The target is a 3-keto-disaccharide hydrolase domain-containing protein from an unclassified member of the Planctomycetota, and the sequence used may represent a single domain. The binder is a nanobody of 121 residues, numbered sequentially along its chain.

Target: MLSTGLVGWQQVDGQEGTWHFKDGVLCTEGENGGWLATHRQYENFVLALEFRVPPGGNSGVFIRAPLQGDPAYTGMEIQILDDRAEQWSGLQAFQYMGSIYGVQAPSERVSKKAGEWQEMVIVARGSEVQVILNGRKIIDTVLTRYLHKLDEHPGLLRPRGHIGLQNHGSRVEFRHIRLRELPDALS

Starting nanobody: QVQLQESGGGLVQPGGSLRLSCAASGRNFTILYDSWFRQAPGKEREFVAVALSATGETFYADSVQGRFTVSRDDAKNTVYLQMNSLKPEDTAVYYCAILVETSYDNWEFYWGQGTQVTVSS

Folding the sequences together gives this model.
């Protein structure tokens, strides 16, 4: 998804030029807020990417998000966080690295140290969502289990939307972003 | 913009039935799903039911499964909650909440103002 640089991506909120691509690495310095979104919407997919965050760094991957509103709630956010940092020691379990933010905590904490490249794979097929972080499956759930959260997270049942990268005040880097669309889920 | 008008609440005896309506009005919108929530005095708002437009699937809270049914009339853009075998525990303000898409990249989540349901002998 980065073979042509930023072609096929758009800035949502914040300012143009916040994200730059050089030597195969997509980066934001953490200023100006907003997020970087795909032009296309996706429904069922396997998304793989590599990322690294600075000490105390905070970002995220949005999936099935519309371009308006807060995509963590209007879609979903797979959390990216230096969750080893002391400043984050008081968070709830579903706010740490690899969670479906505000919804489902990871089954284990397998983040690497800040500054190390980490690998995330997100599988979305209908209401089924899996997250593999650094080779470990840490989310394997069905979104219809969280209907009690639907008033706060209306995006949980959104069938399709953009994929996005959060700019949340930290210099973050992404590389090797790959997507494979899946056939429609059968239930 | 989409506007919601709820109706059908009231007082009913235990074991009775009531049908709530939620009429959506506006231009150029598609309902992605419609849902119902309720809030009893002194309690947090809780999920009751949802119907998905794309698949036709419906889901219910355990407390109402088998007693409540969601349905809709697409011609009137109206969603219904049929409540049967009502219990005093069903006493609450009921809210409809509808996720709509107004264009390819634009969605909004709308809440009704609520309608009171009281189940009492």
């Amino acid at each position: 998804m980065l073979s042509t640089g930023l072609v096929g991506w758009q800035q949502v909120d914040g300012q143009e030029g916040t994200w730059h691509f050089k030597d195969g690495v997509l980066c934001t310095e953490g200023e100006n807020g907003g997020w970087l979104a795909t032009h296309r919407q996706y429904e069922n997919f396997v998304l793989a990417l590599e990322f690294r965050v600075p000490p105390g760094g905070n970002s995220g991957v949005f999936i099935r998000a519309p371009l308006q509103g807060d995509p963590a709630y209007t879609g979903m956010e797979i959390q990216i966080l230096d969750d080893r940092a002391e400043q984050w020691s008081g968070l709830q379990a579903f706010q740490y690295m690899g969670s479906i933010y505000g919804v489902q905590a990871p089954s284990e904490r397998v983040s690497k140290k800040a500054g190390e490249w980490q690998e995330m794979v997100i599988v979305a097929r209908g209401s089924e969502v899996q997250v593999i972080l650094n080779g470990r499956k840490i989310i394997d759930t069905v979104l219809t289990r969280y209907l009690h959260k639907l008033d706060e997270h209306p995006g949980l049942l959104r069938p399709r939307g953009h994929i996005g990268l959060q700019n949340h005040g930290s210099r973050v880097e992404f590389r090797h972003i790959r997507l494979r669309e899946l056939p429609d889920a059968l239930s | 913009q989409v506007q919601l008008q709820e109706s059908g609440g009231g007082l009913v005896q235990p074991g009775g039935s009531l049908r709530l309506s939620c009429a959506a009005s506006g231009r150029n919108f598609t309902i992605l799903y419609d849902s119902w929530f309720r809030q009893a005095p002194g309690k947090e708002r809780e999920f009751v039911a949802v119907a998905l437009s794309a698949t036709g699937e419906t889901f219910y809270a355990d407390s109402v499964q088998g007693r409540f049914t969601v349905s809709r009339d697409d011609a009137k853009n109206t969603v219904y909650l049929q409540m049967n075998s009502l219990k005093p525990e069903d006493t609450a303000v009921y809210y409809c909440a509808i996720l709509v898409e107004t264009s390819y990249d634009n969605w909004e989540f709308y809440w009704g103002q609520g309608t009171q349901v009281t189940v009492s002998s």

The site combines a helical face, including Thr144, Leu147, Leu150 and Asp151, with loops bearing Gln41, Pro66 to Gln68, Pro154, Leu157 to Arg160 and His162. Each trial makes one edit to the best design so far, called the baseline. All structures and changes in binding are computed, not measured.

## Trial 1: position 99

Changing leucine 99 to phenylalanine in the binder's CDR3 is predicted to disfavor binding. The leucine only grazes the target's Pro154, and the variant has no reliable bound structure. There may be too little room for a rigid ring. Leucine stays.

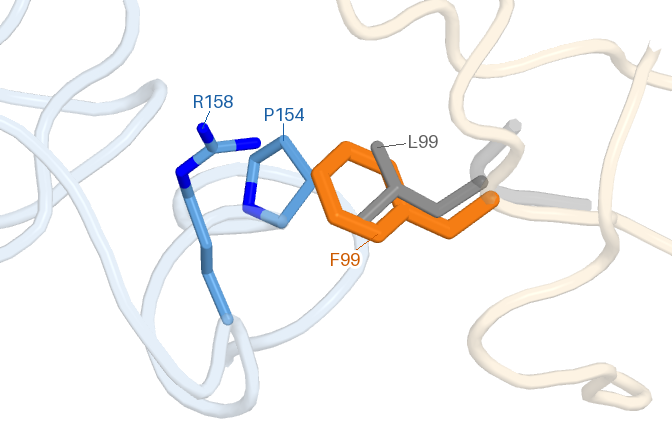
Leucine 99 to phenylalanine near Pro154 and Arg158, with the old side chain gray, the new one orange and target residues blue. Here and below, any dashes link polar atoms that lie close in one sampled model; the text goes by what most predictions agree on, which may be fewer bonds.

## Trial 2: position 104

In CDR3, tyrosine 104 to arginine reduces predicted binding. The tyrosine rests against the target's Gln41 and Arg160, and its backbone hydrogen-bonds to Gln41. Arginine keeps only a faint contact with Gln41, perhaps because Arg160 repels its positive charge. The edit is dropped.

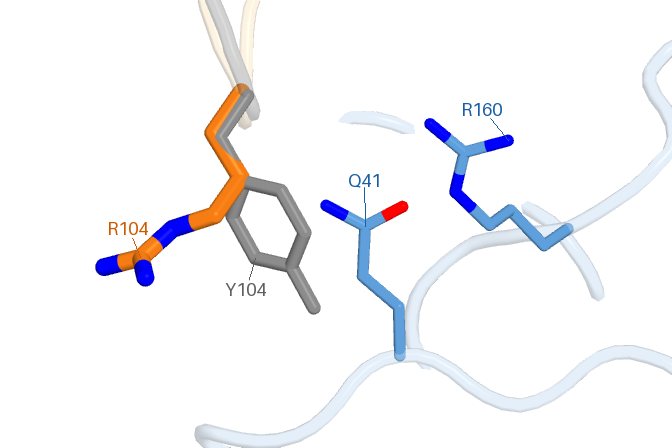
Tyrosine 104 to arginine, with the target's Gln41 and Arg160.

## Trial 3: position 33

With tyrosine 33 changed to phenylalanine in CDR1, the nanobody is expected to be a much weaker binder. The tyrosine lies against the target's Leu150 and Leu157 and hydrogen-bonds to the backbone of Pro154. Phenylalanine lacks only the hydroxyl, yet cannot be placed with confidence, which suggests that this bond anchors the ring. Tyrosine is retained.

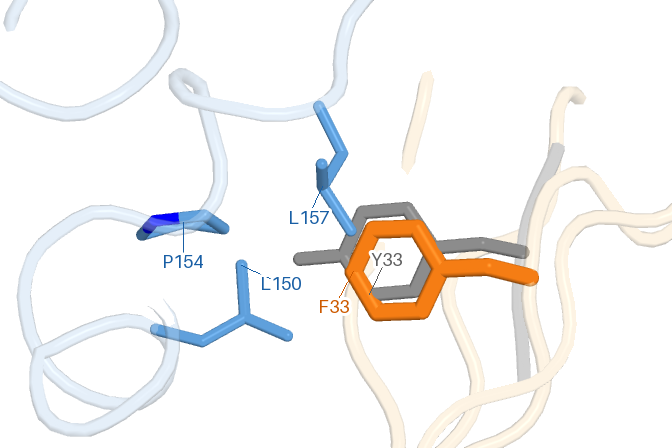
Tyrosine 33 to phenylalanine, with the target's Leu150, Pro154 and Leu157.

## Trial 4: position 35

Serine 35 to leucine in CDR1 produces far looser predicted binding than the baseline. The small serine just reaches the target's Leu150, whereas the variant yields no dependable complex. Leucine would suit that neighbor chemically, so bulk is the likelier problem. Serine remains.

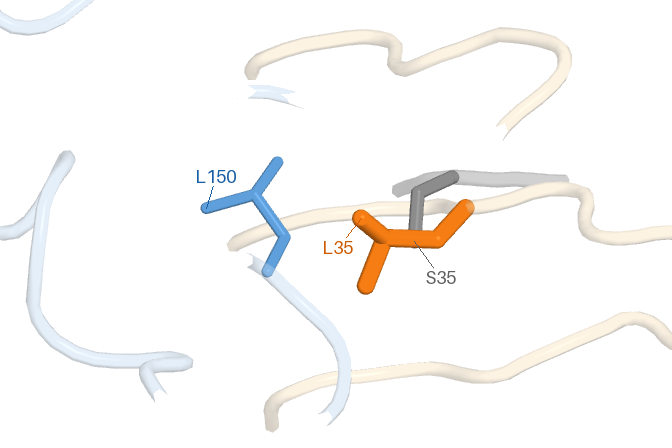
Serine 35 to leucine beside the target's Leu150.

## Trial 5: position 107

As modelled, tryptophan 107 to glutamine in CDR3 is a gain for binding. The tryptophan packs against the target's Pro66, Thr74, Pro154 and Arg158. Glutamine still meets Pro66 and Arg158, and adds hydrogen bonds to Arg158 and the Thr74 backbone. An amide, which both donates and accepts such bonds, appears to suit this spot better than a large ring. Although the binder's Tyr104 loses contact with Arg160, this design becomes the baseline.

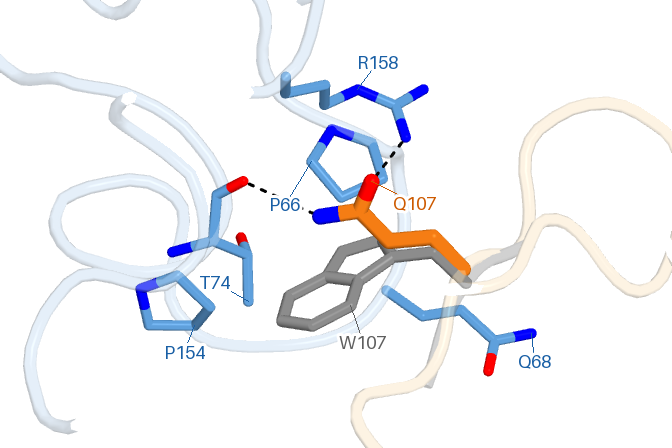
Tryptophan 107 to glutamine, with the target's Pro66, Thr74, Pro154 and Arg158.

## Trial 6: position 50

Valine 50 to isoleucine in CDR2 is computed to disfavor binding. In the baseline, valine bridges the target's Leu147 and Leu157, while isoleucine contacts only Leu147. That a larger side chain touches less suggests a close fit, upset by one extra carbon. Valine is kept.

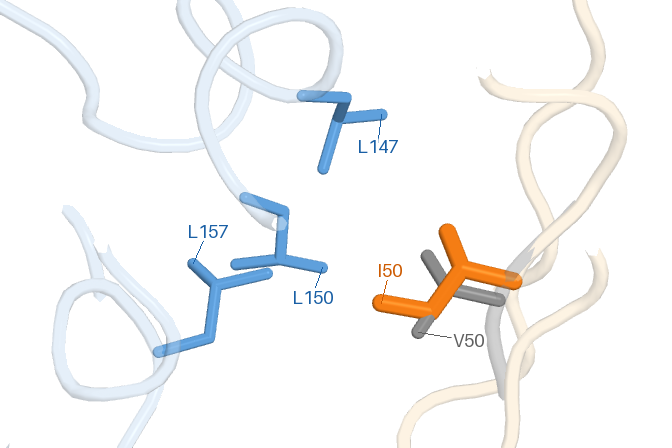
Valine 50 to isoleucine, with the target's Leu147, Leu150 and Leu157.

## Trial 7: position 109

In CDR3, phenylalanine 109 to arginine greatly boosts predicted binding. Phenylalanine contacts only the target's Pro154. Arginine preserves that contact, lies against Asp151 and hydrogen-bonds to the backbone of Leu150 and Asp151. Its guanidinium group is probably well matched to backbone carbonyls near the end of the helix. The binder's framework Phe47 also gains contact with Leu150. The edit joins Gln107 in the baseline.

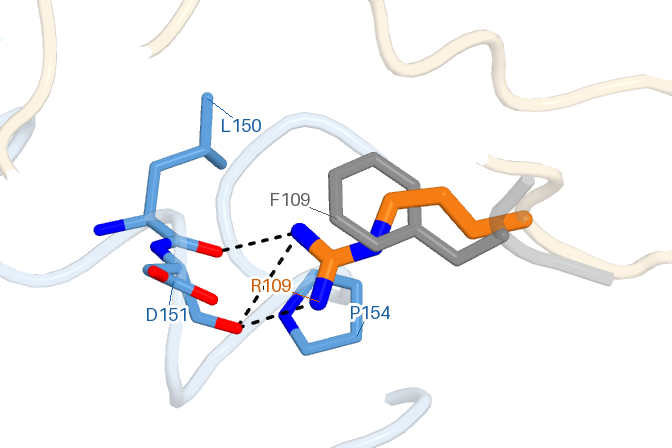
Phenylalanine 109 to arginine, with the target's Leu150, Asp151 and Pro154.

## Trial 8: position 32

Changing leucine 32 to phenylalanine in CDR1 leaves the nanobody with about the same predicted binding as the baseline. Both residues rest on the target's Pro159, and the ring also reaches Arg160. The added contact brings no evident benefit, so leucine stays.

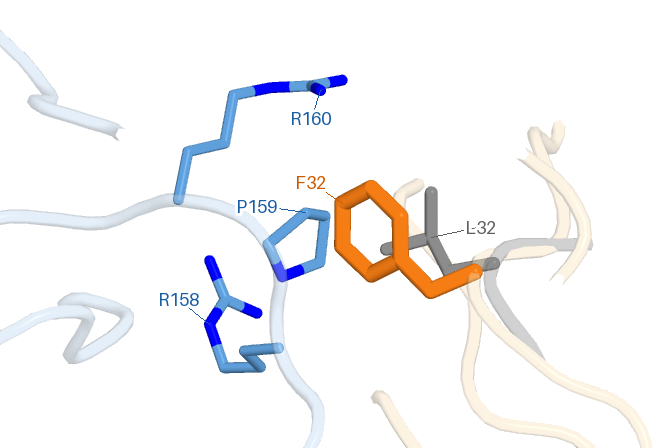
Leucine 32 to phenylalanine, with the target's Arg158, Pro159 and Arg160.

## Trial 9: position 52

Leucine 52 to proline in CDR2 produces roughly equivalent predicted binding. Leucine sits against the target's Leu157, which proline only brushes. Meanwhile the binder's Gln107 regains its bond to the Thr74 backbone, absent from the current baseline. The leucine contact may matter little, or the two changes may offset each other. The baseline stands.

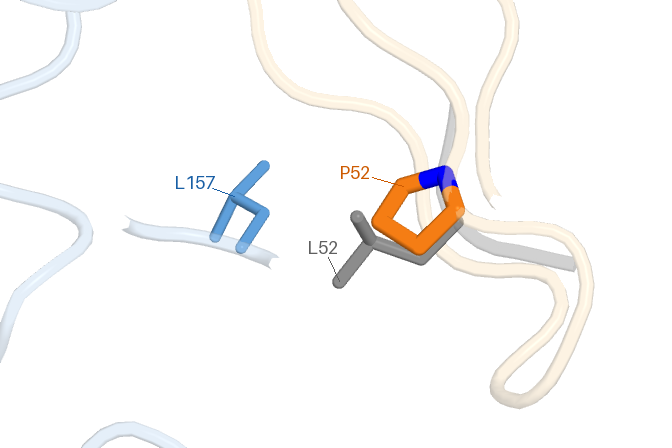
Leucine 52 to proline beside the target's Leu157.

## Trial 10: position 106

By the prediction, asparagine 106 to leucine in CDR3 is a large loss for binding. Asparagine scarcely meets the target's Gln68, while leucine packs against it, so the contacts do not explain the result. Asparagine may help shape the loop, and it is retained.

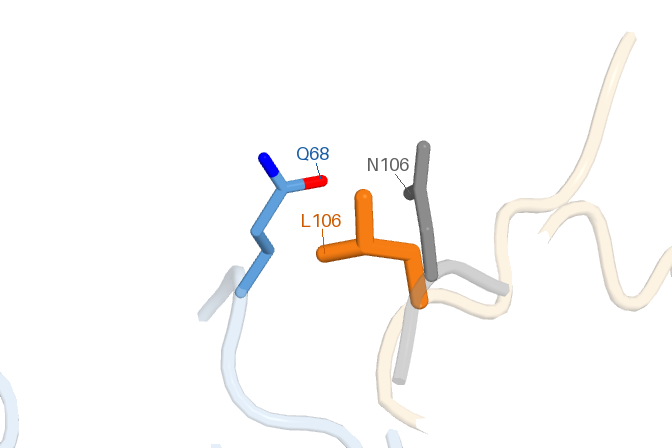
Asparagine 106 to leucine beside the target's Gln68.

## Trial 11: position 105

Aspartate 105 to glycine in CDR3 is expected to disfavor binding. The aspartate hydrogen-bonds to the target's Gln41 and His162, whereas glycine makes a backbone-to-backbone bond with Leu67. Elsewhere, the binder's Gln107 recovers its bond to Thr74 and its Val50 loses Leu147. The backbone bonds seem not to replace those of the carboxylate, and the edit is dropped.

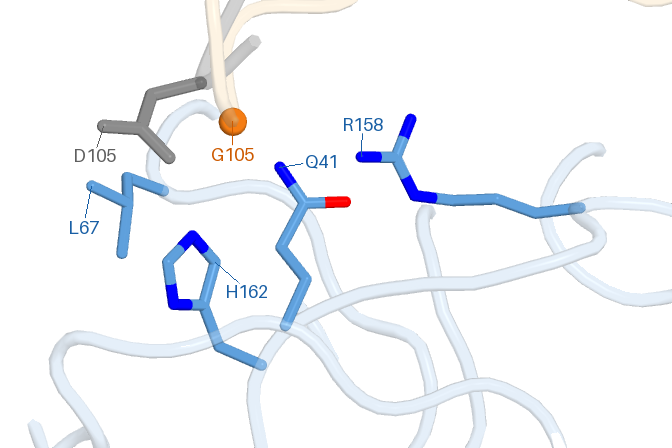
Aspartate 105 to glycine, with the target's Gln41, Leu67 and His162.

## Trial 12: position 33

In CDR1, tyrosine 33 to arginine sharply reduces predicted binding. Where tyrosine engages the target's Leu150, Leu157 and Pro154 backbone, the variant has no trustworthy bound arrangement. Arginine can donate hydrogen bonds, but would put a charge between leucines. Together with trial 3, this suggests a need for both ring and hydroxyl. Tyrosine stays.

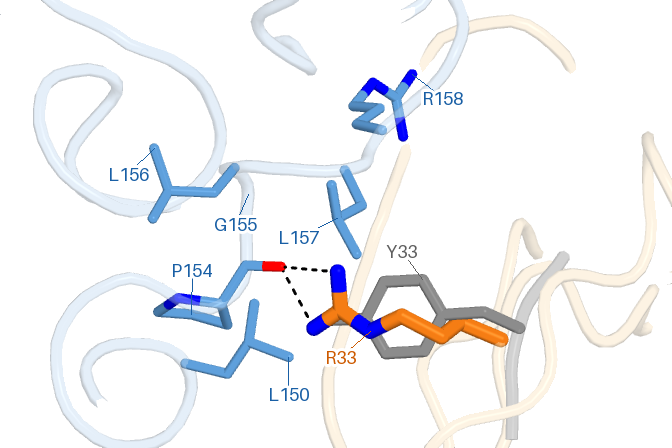
Tyrosine 33 to arginine, with the target's Leu150 and Pro154 to Arg158.

## Trial 13: position 50

With valine 50 changed to glutamine in CDR2, the nanobody is predicted to be a far weaker binder. Valine contacts the target's Leu147 and Leu157, but no convincing complex emerges with glutamine. The longer, polar side chain would probably find neither space nor hydrogen-bond partners there. The baseline is unchanged.

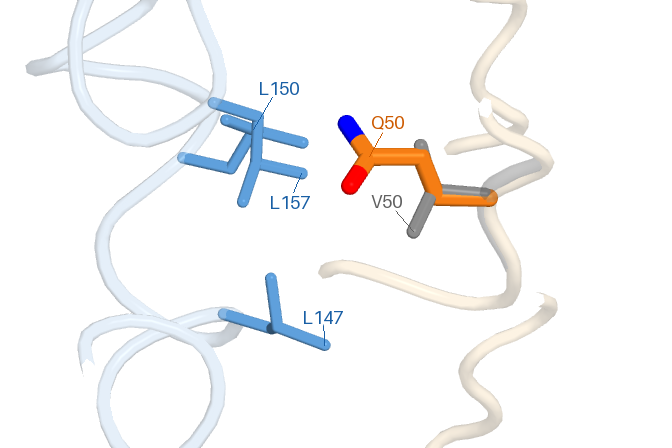
Valine 50 to glutamine, laid onto the earlier design's pose, with the target's Leu147, Leu150 and Leu157.

## Trial 14: position 50

Valine 50 to proline in CDR2 produces much looser computed binding than the baseline. Again no reliable structure replaces valine's fit against the target's Leu147 and Leu157. Proline is small and nonpolar, but it restricts the backbone and may distort the strand. Shape seems to matter here as well as hydrophobicity, and valine remains.

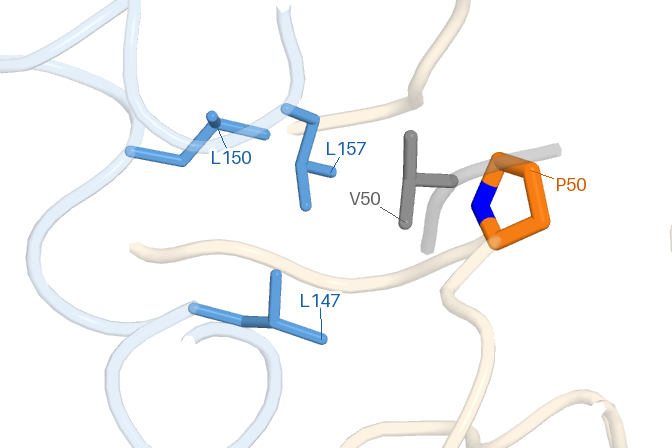
Valine 50 to proline, laid onto the earlier design's pose, with the target's Leu147, Leu150 and Leu157.

## Trial 15: position 32

As modelled, leucine 32 to methionine in CDR1 is a large loss for binding. Both residues contact the target's Pro159, so the contacts offer no explanation. Since phenylalanine is tolerated, methionine's flexibility is a more plausible cause than its size. Leucine is kept.

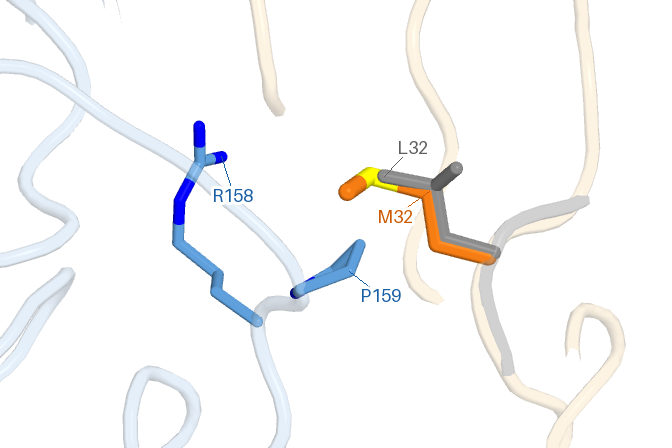
Leucine 32 to methionine, with the target's Arg158 and Pro159.

## Trial 16: position 109

Arginine 109 to tyrosine in CDR3 is predicted to disfavor binding strongly. Tyrosine loses the contact with the target's Asp151 and the backbone bonds to Leu150 and Asp151. Like the original phenylalanine, it meets only Pro154, which supports the inference that arginine's polar contacts supply its advantage. Arginine stays.

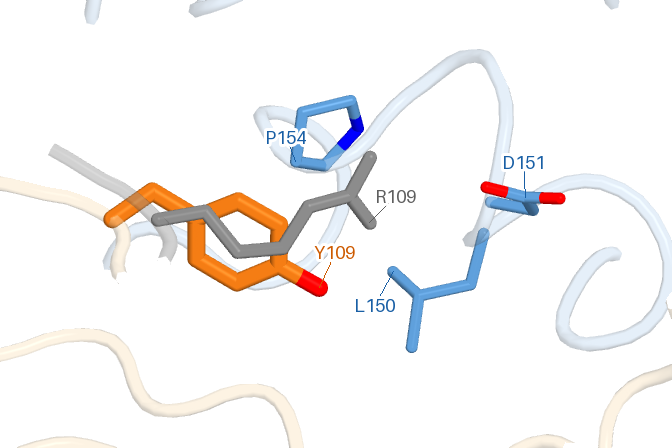
Arginine 109 to tyrosine, with the target's Leu150, Asp151 and Pro154.

## Trial 17: position 105

In CDR3, aspartate 105 to histidine reduces predicted binding. The hydrogen bonds to the target's Gln41 and His162 give way to glancing contacts with Gln41 and Pro66. As with glycine, the binder's Gln107 regains Thr74 and its Val50 loses Leu147. Both variants point to the value of a compact carboxylate, and aspartate is retained.

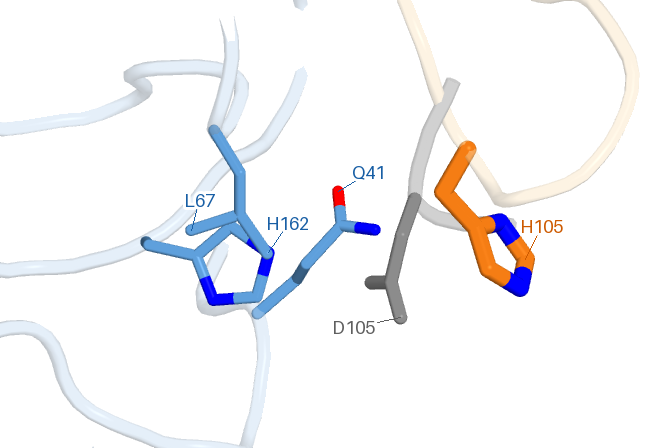
Aspartate 105 to histidine, with the target's Gln41, Leu67 and His162.

## What the target asks of a binder

The best design carries tryptophan 107 to glutamine and phenylalanine 109 to arginine. It is predicted to bind far better than the starting nanobody, through a confidently modelled interface.

Final nanobody: QVQLQESGGGLVQPGGSLRLSCAASGRNFTILYDSWFRQAPGKEREFVAVALSATGETFYADSVQGRFTVSRDDAKNTVYLQMNSLKPEDTAVYYCAILVETSYDNQERYWGQGTQVTVSS

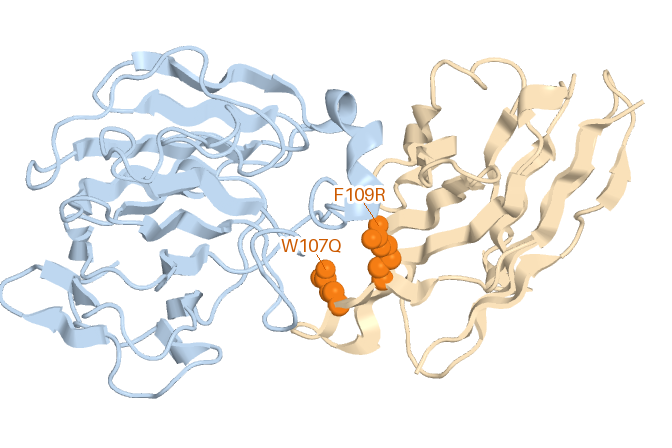
The final complex, with the target pale blue, the binder pale orange and the changed side chains, Gln107 and Arg109, as orange spheres.

The predictions favor a closely fitted nonpolar surface over the target's Leu147, Leu150 and Leu157. On the binder, this means tyrosine at 33, bonded to the Pro154 backbone, valine at 50 and a small residue such as serine at 35. The binder's Phe37, Phe47 and Phe59 complete the surface, although no trial tests them.

Around this core, the predictions favor precise polar contacts from CDR3: aspartate at 105 for the target's Gln41 and His162, glutamine at 107 for Arg158, and arginine at 109 for the backbone of Leu150 and Asp151. Two untested salt bridges persist, from the binder's Arg45 to Asp151 and from its Glu101 to Arg160. There is some latitude for phenylalanine at binder position 32 and proline at 52.

The predictions argue against extra bulk at binder positions 35, 50 and 99, proline at 50, methionine at 32, arginine at 104, leucine at 106, and the aromatic rings tried at 107 and 109. Above all, they favor keeping side-chain hydrogen bonds such as those at 33, 105 and 109 over simply adding contact.